The target is the large ribosomal subunit protein bL21 from Rhodopirellula baltica.

Target sequence: MYAIFVDGGRQYRVEPGMELDVDYRDIAAGENLKFETVLAVGAEDGLKLGAPTLDGVSVSASVLGMSQDKKIYIQKFRRRKHSKKRTGHRQKNTRIRIEEIAGV

Starting antibody Fv, with each chain numbered sequentially: VH: QVQLVQSGAEVKKPGSSVKVSCKASGGSFSRHFISWVRQAPGQGLEYLGYILPILSLTNYNEKFKGRVTITADKSTSTAYMELSSLRSEDTAVYYCARDITGHWTGEDPRDVWGQGTMVTVSS VL: DVVMTQSPLSLPVTLGQPASISCRSSQSLNPMSGNNYLNWFQQRPGQSPRRLIYKASNRDSGVPDRFSGSGSGTDFTLKISRVEAEDVGVYYCMQDNFGSITFGQGTKLEIK

Predicted structure:
Amino acid sequence: MYAIFVDGGRQYRVEPGMELDVDYRDIAAGENLKFETVLAVGAEDGLKLGAPTLDGVSVSASVLGMSQDKKIYIQKFRRRKHSKKRTGHRQKNTRIRIEEIAGV
Amino acid sequence: QVQLVQSGAEVKKPGSSVKVSCKASGGSFSRHFISWVRQAPGQGLEYLGYILPILSLTNYNEKFKGRVTITADKSTSTAYMELSSLRSEDTAVYYCARDITGHWTGEDPRDVWGQGTMVTVSS
Amino acid sequence: DVVMTQSPLSLPVTLGQPASISCRSSQSLNPMSGNNYLNWFQQRPGQSPRRLIYKASNRDSGVPDRFSGSGSGTDFTLKISRVEAEDVGVYYCMQDNFGSITFGQGTKLEIK
């Protein structure tokens, strides 16, 4: 069984036990998250679609901690008028483990 | 029985784009994941991305950094893969395939592969 | 990125003898759920690939029972109990974990 949920404008295809990065949020390791915007569930009898979401279906996850990508340099082209400006930025993510697809 | 039939071979110049089609017949299309995998001559398999047509849900291999676009037309049961800014190393056979992950074994559990489309990039 | 490493890359085998192909991942393939998202594919000469094994040990329908998969975590094995002439080809492991897919380099099985 897999689910497709939306978080932060991104869609994720997940199964219980998968680990992935989602957009950063200030949540400590060991705490739980619940994703309630579920578009679809793939079950043994086929794909079940929402219209546009599946009511009563949720994806629960546990927080593993904060993760960081390699340092990236952001070039602010639209704000620059007279000079090039580069700033170093390391994108933070929240690493989670999918625990359960509930309400199916 | 489901079959995937791909468009014919193409010869392209560097810097151009190619769009390969993959038509499904004899089975369902829109509720299945359609993946694209390529194989350079004498080399291994390389994943490009997938689409779930009913949701237009896509996933792409980050290696291609937006050069690949995968779309689907549900009315013709056809998936498309477009690769832009072609380079000589993009010379490969391009496959479409249905349900290759095996995370899900619905009513039609087997993977199905197209015959492959040779794309040659040369100046 | 999850790197999949196969060994051997070339495997000459006497007809009727067993064969064994190893696949190692750079990261554990979902050990906490007990599910191992590791698949095995066969590509016969001049043909498209086909899946043999999914989730490390599950044989697809129509795949002969001489093929078996085992392993967990980072170490996986495909075994052929008695190699037949039709088994000639290239074998790939593939992981589908963390929303990305990667293949091993392939193992070319030949009859010697």

Nothing here is measured in a lab: the structures are predicted, and each effect is judged by how a model scores the interface.

The first variant combines heavy L55I with light F98E, and the result is a large predicted loss against the starting design, which stays the template. In that design, heavy Leu55 rests on target Ile4 and Leu49, while light Phe98 lies against target Glu19. The variant cannot be placed reliably, so its contacts are unknown. Isoleucine branches closer to the backbone and may fit poorly, and a glutamate beside Glu19 could be repelled.

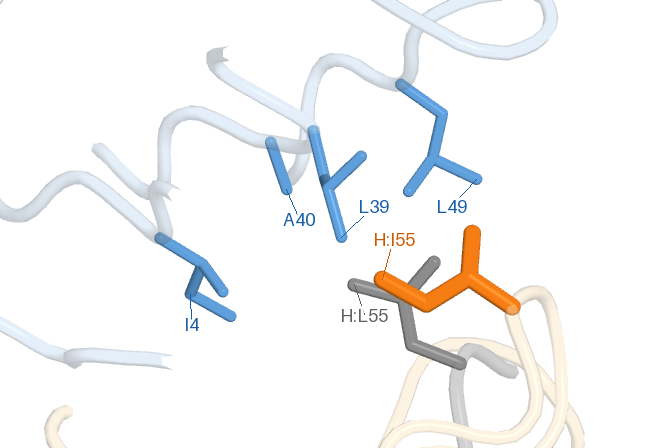
Heavy L55I near target Ile4, Leu39, Ala40 and Leu49, with the old side chain gray, the new one orange and target residues blue. Only one of the repeated predictions is pictured each time, with dashes for its possible hydrogen bonds; the discussion ignores those that don't recur across predictions.

With heavy L57F and W104N, predicted affinity increases. Heavy Leu57 touches target Ile4 and Gln11, and phenylalanine keeps both while reaching along the strand to Tyr12 and Arg13. Heavy Asn104 gives up the tryptophan's packing on target Tyr2 and only grazes Ala43, while heavy His103 gains contact with target Arg13. The ring's broader coverage is a plausible cause, though neither replacement is tested alone. Both enter the template.

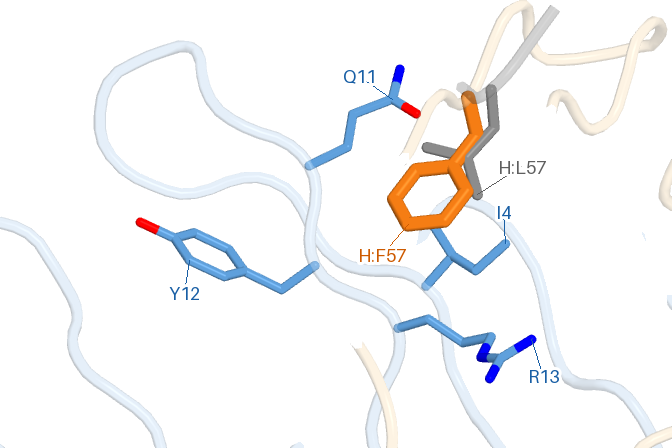
Heavy L57F beside target Ile4, Gln11, Tyr12 and Arg13.

Heavy R31W together with light M32Y is computed to be strongly unfavorable. In the template, heavy Arg31 lies against target Leu47 and hydrogen-bonds to its backbone, and light Met32 contacts target Gly17 and Arg97. No dependable pose emerges for the variant. Both replacements exchange a flexible side chain for a bulky aromatic one, which these sites may not accommodate.

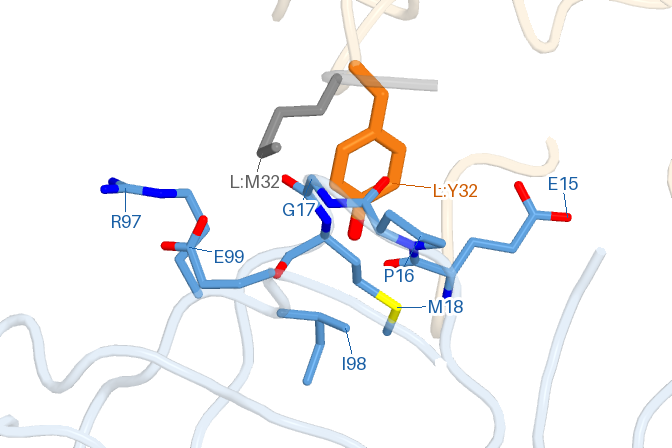
Light M32Y, overlaid on the template's pose, near target Glu15 to Met18 and Arg97 to Glu99.

For heavy R31D with L55R, predicted affinity is far lower, and the binding geometry is uncertain. Aspartate cannot donate the hydrogen bond that arginine offers to the backbone of target Leu47. Arginine at heavy 55 would meanwhile bring a charge against the hydrocarbon side chains of target Ile4 and Leu49. Either could account for the loss.

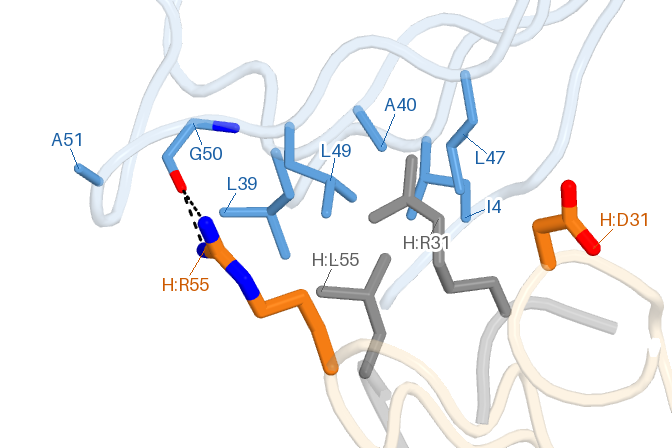
Heavy L55R and R31D with target Ile4, Leu39, Leu47, Leu49 and their neighbors.

Light N30L and P31S bring a predicted gain, and both join the template. Neither original residue holds a steady target contact, and afterward only light Ser31 brushes target Glu15. Elsewhere, heavy Arg31 gains packing on target Leu49, heavy Leu55 forms a backbone hydrogen bond to target Gln11, and light Met32 meets target Pro16. Light Asp96 loses its salt bridge to target Arg13. The benefit seems indirect, perhaps because removing proline lets the loop settle differently.

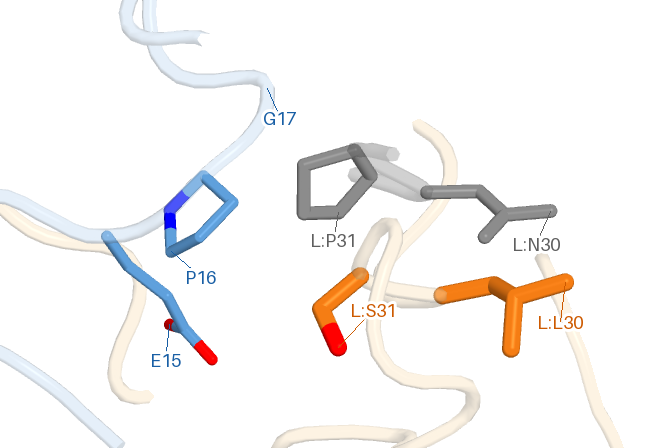
Light P31S and N30L near target Glu15, Pro16 and Gly17.

Pairing heavy R31W with light F98K gives a variant that is far inferior by the score. In the current template, light Phe98 sits among target Tyr2, Arg13, Glu15 and Met18. Lysine would remove that flat packing surface and put a positive charge near Arg13, while tryptophan at heavy 31 probably sacrifices the bond to target Leu47. Without a trustworthy pose, both explanations remain inferences.

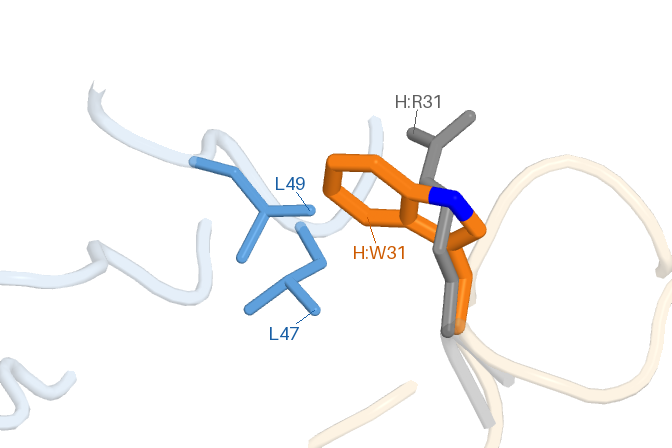
Heavy R31W, overlaid on the template's pose, beside target Leu47 and Leu49.

When heavy L55K accompanies heavy G106Q, predicted affinity decreases sharply. The template packs heavy Leu55 against target Ile4 and Leu39, and heavy Gly106 shares a backbone-to-backbone hydrogen bond with target Glu44. The model finds no convincing placement for the variant. Burying lysine's charge in a hydrophobic patch is likely costly, and losing glycine's flexibility may contribute.

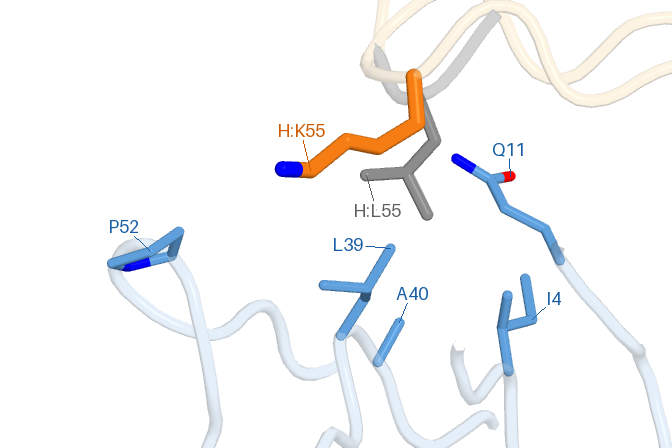
Heavy L55K, overlaid on the template's pose, among target Ile4, Gln11, Leu39, Ala40 and Pro52.

Heavy F33D with I54W produces a large predicted loss. Heavy Phe33 packs against target Tyr2 and Arg13, whereas aspartate makes a salt bridge to Arg13. Heavy Trp54 still touches target Leu49. Heavy Tyr50 gains packing on Arg13, but light Tyr37 loses its hydrogen bond to target Glu15. A new charge pair may not repay lost aromatic packing, although the tryptophan's bulk could also be responsible.

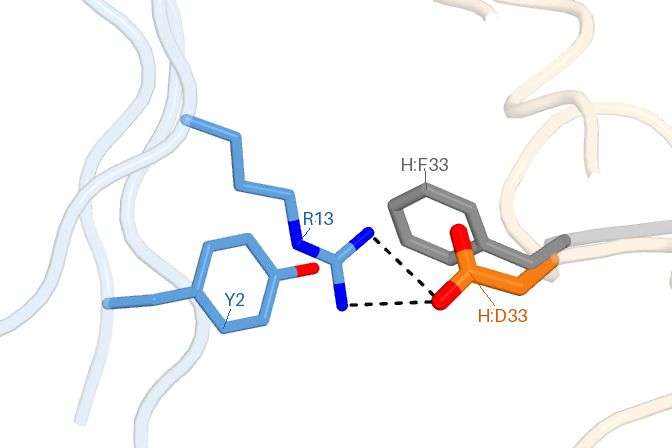
Heavy F33D beside target Tyr2 and Arg13.

The variant carrying heavy T105A and light Y37S has lower predicted affinity. Heavy Ala105 settles against target Glu44, which threonine only skims. Light Ser37, however, loses both the packing and the hydrogen bond that tyrosine makes with target Glu15. Serine retains a hydroxyl but is probably too short to deliver it there.

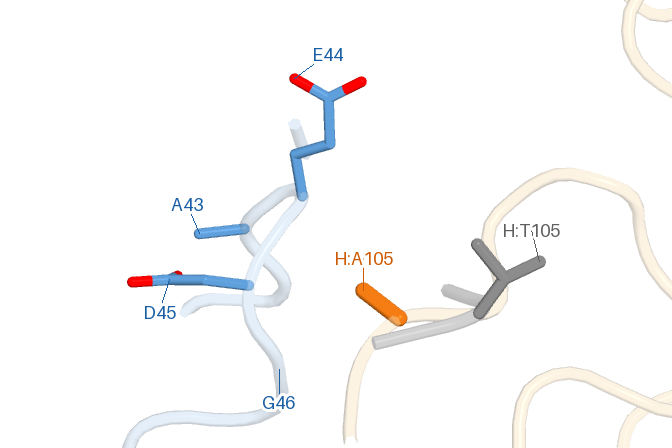
Heavy T105A next to target Ala43, Glu44, Asp45 and Gly46.

Heavy L55S plus T105K is computed to be highly unfavorable, and no reliable complex is modelled. Small, polar serine would cover target Ile4 and Leu39 poorly compared with leucine. Because heavy Thr105 hardly contacts target Glu44, the leucine replacement is the likelier cause, though the pairing cannot establish that.

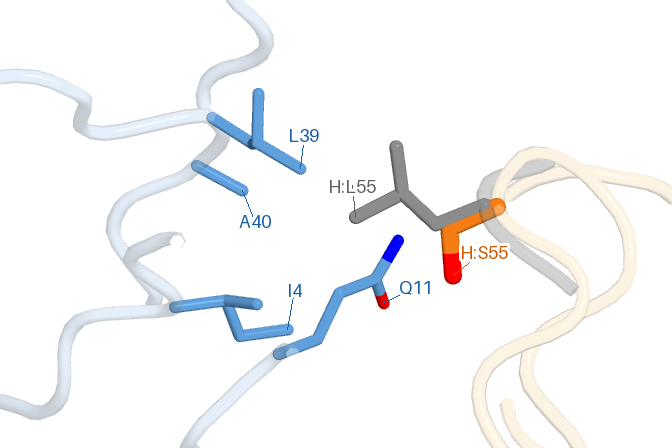
Heavy L55S, overlaid on the template's pose, with target Ile4, Gln11, Leu39 and Ala40.

Heavy Y50Q and G106N leave predicted affinity essentially unchanged, so the template stays as it is. Glutamine preserves the tyrosine's hydrogen bond to target Arg13, and asparagine, like glycine, bonds to the backbone of target Glu44. Heavy His103 loses its packing on target Tyr2. Both replaced positions appear to tolerate a different residue that keeps the polar link.

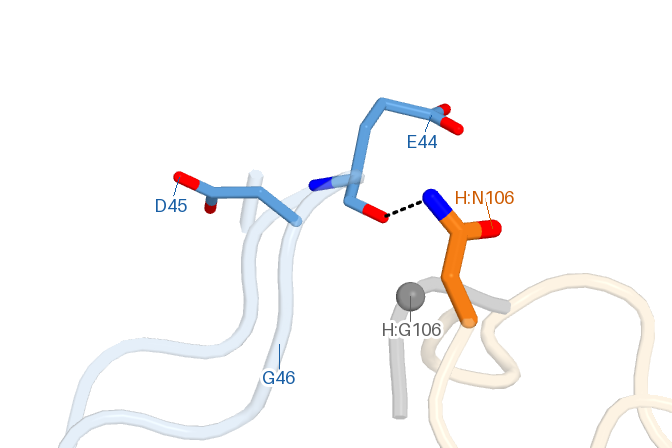
Heavy G106N beside target Glu44, Asp45 and Gly46.

Combining heavy R31M with G106K is inferior by the score. Methionine packs on target Leu47 but lacks arginine's hydrogen bond to that backbone and its contact with Leu49. Heavy Lys106 lies against target Asp45 in place of glycine's bond to Glu44. At both sites packing replaces hydrogen bonding, apparently without making up for it.

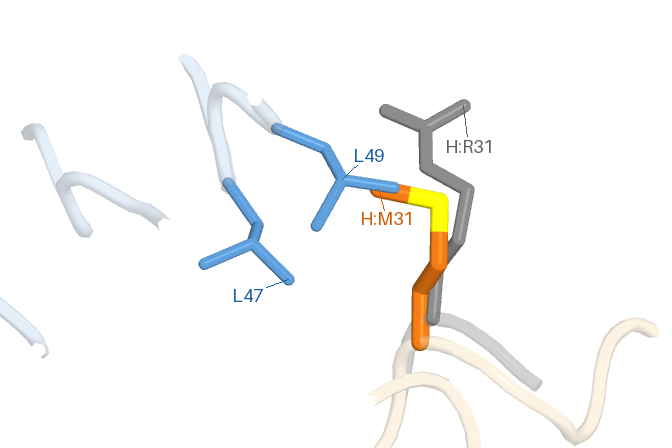
Heavy R31M near target Leu47 and Leu49.

With heavy L55D and T105L, predicted affinity is much lower. The variant's pose is unresolved, but aspartate would put a carboxylate where leucine covers target Ile4 and Leu39. Stripping water from a charge is expensive when no partner compensates. What leucine at heavy 105 does near target Glu44 cannot be separated from this.

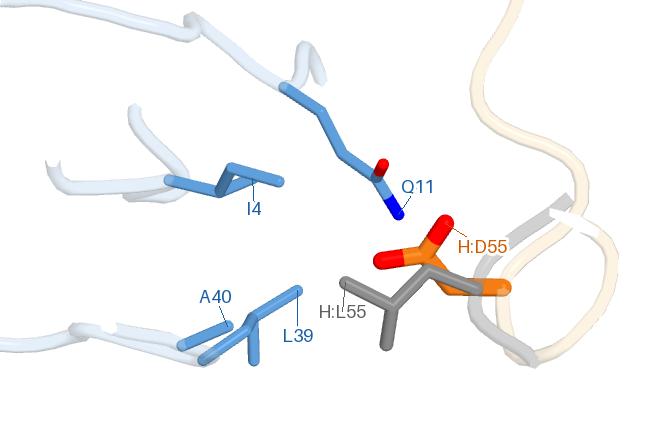
Heavy L55D, overlaid on the template's pose, among target Ile4, Gln11, Leu39 and Ala40.

Heavy H103A with light F98Y gives a large predicted loss. Heavy His103 packs on target Tyr2, while alanine only grazes Tyr2, Arg13 and Glu15. Light Tyr98 keeps none of phenylalanine's steady contacts. The hydrogen bonds from heavy Tyr50 to target Arg13 and heavy Leu55 to target Gln11 also disappear, as does light Met32's contact with target Pro16. The added hydroxyl may not fit the phenylalanine's site, or the histidine may help organize it.

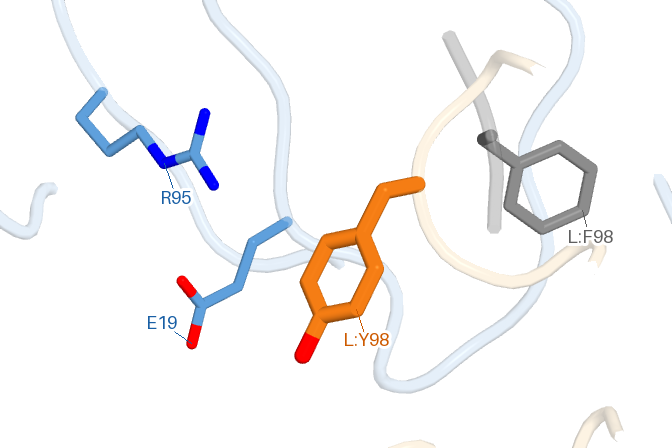
Light F98Y with target Glu19 and Arg95, the template overlaid on the variant's pose.

Heavy R31G with E107D makes predicted affinity decrease steeply. Glycine loses arginine's bond to the backbone of target Leu47 and its packing on Leu49. Heavy Glu107 also bonds to that backbone and rests on target Gly46, but the shorter aspartate makes no stable contact. The pair seems to release this edge of the target.

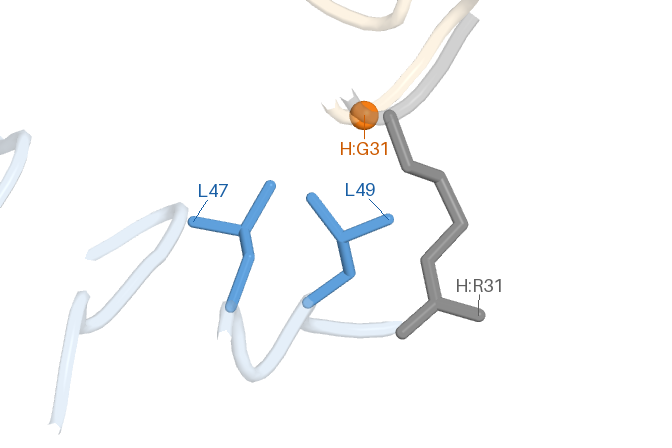
Heavy R31G beside target Leu47 and Leu49.

The heavy N104G and T105P variant is about level with the template by the score and is not carried forward. Glycine drops asparagine's faint contact with target Tyr2, and proline packs against target Glu44 more fully than threonine does. The original side chains probably contribute little, consistent with their marginal contacts.

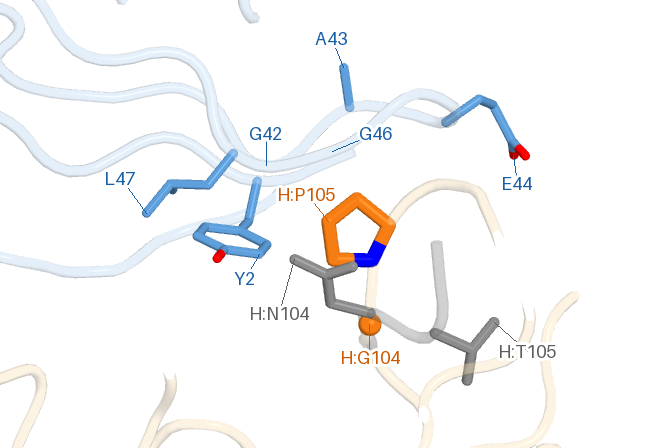
Heavy T105P and N104G near target Tyr2, Ala43 and Glu44, the template overlaid on the variant's pose.

Heavy T101E with light S33A is superior by the score and becomes the template. Neither threonine nor glutamate at heavy 101 touches the target steadily, and alanine loses the serine's glancing contact with target Glu15. The contacts do not explain this gain.

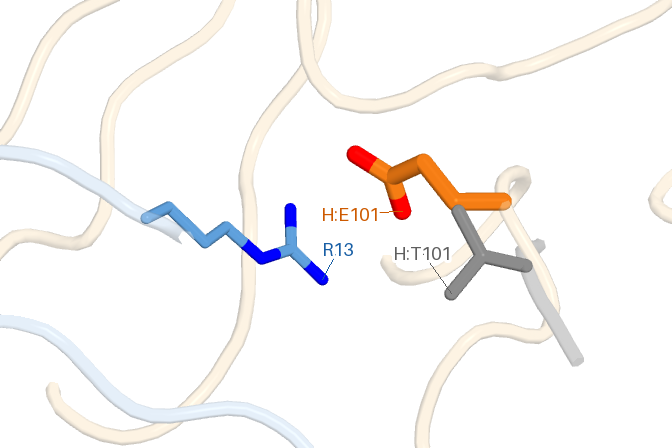
Heavy T101E shown with target Arg13.

Heavy I54L with light Y37F is computed to be strongly unfavorable. Heavy Leu54 still packs on target Leu49, and light Phe37 still lies against target Glu15 but cannot hydrogen-bond to it. The pose shifts: heavy His103 now bonds to Glu15, heavy Tyr50 trades its bond to target Arg13 for packing, heavy Arg31 leaves Leu49, and heavy Leu55 loses its bond to target Gln11. Even conservative replacements can rearrange a modelled interface.

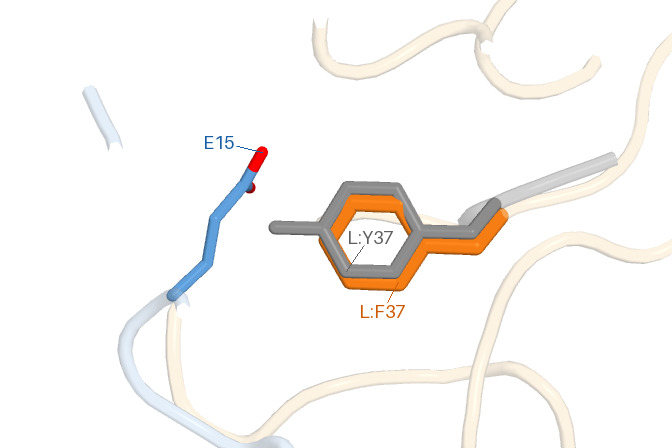
Light Y37F beside target Glu15, the template overlaid on the variant's pose.

The best design overall carries heavy L57F, T101E and W104N with light N30L, P31S and S33A. Its interface is modelled with confidence, and its predicted affinity is far higher than that of the start.

Final sequence: VH: QVQLVQSGAEVKKPGSSVKVSCKASGGSFSRHFISWVRQAPGQGLEYLGYILPILSFTNYNEKFKGRVTITADKSTSTAYMELSSLRSEDTAVYYCARDIEGHNTGEDPRDVWGQGTMVTVSS VL: DVVMTQSPLSLPVTLGQPASISCRSSQSLLSMAGNNYLNWFQQRPGQSPRRLIYKASNRDSGVPDRFSGSGSGTDFTLKISRVEAEDVGVYYCMQDNFGSITFGQGTKLEIK

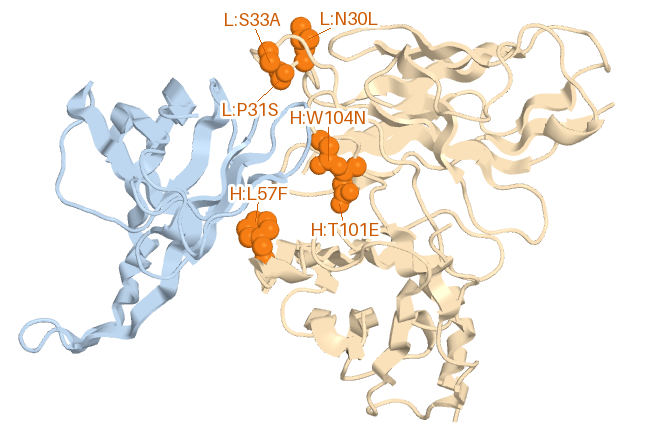
The final complex, with the target pale blue, the binder pale orange and side chains that differ from the start as orange spheres.

The predictions favor a binder that covers the target's strands with hydrophobic side chains. Heavy Leu52, Ile54 and Leu55 supply aliphatic packing over target Ile4, Leu39, Leu47 and Leu49. Phenylalanines at heavy 33, heavy 57 and light 98 surround target Arg13 and extend onto Tyr2, Tyr12 and Met18, while light Met32 rests on target Pro16 and Gly17. The favored polar links need reach: heavy Arg31 to the backbone of target Leu47, light Tyr37 to target Glu15, and tyrosine or glutamine at heavy 50 to target Arg13. Heavy 104 to 106 tolerate some variation.

The predictions disfavor charged or polar residues at heavy 55, and even the variant with isoleucine there fares poorly. They also argue against replacing heavy Arg31, heavy Phe33 or light Phe98, or removing the hydrogen bond of light Tyr37. Since every replacement comes paired with another, these preferences are firmest where several variants agree, as at heavy 31, heavy 55 and light 98.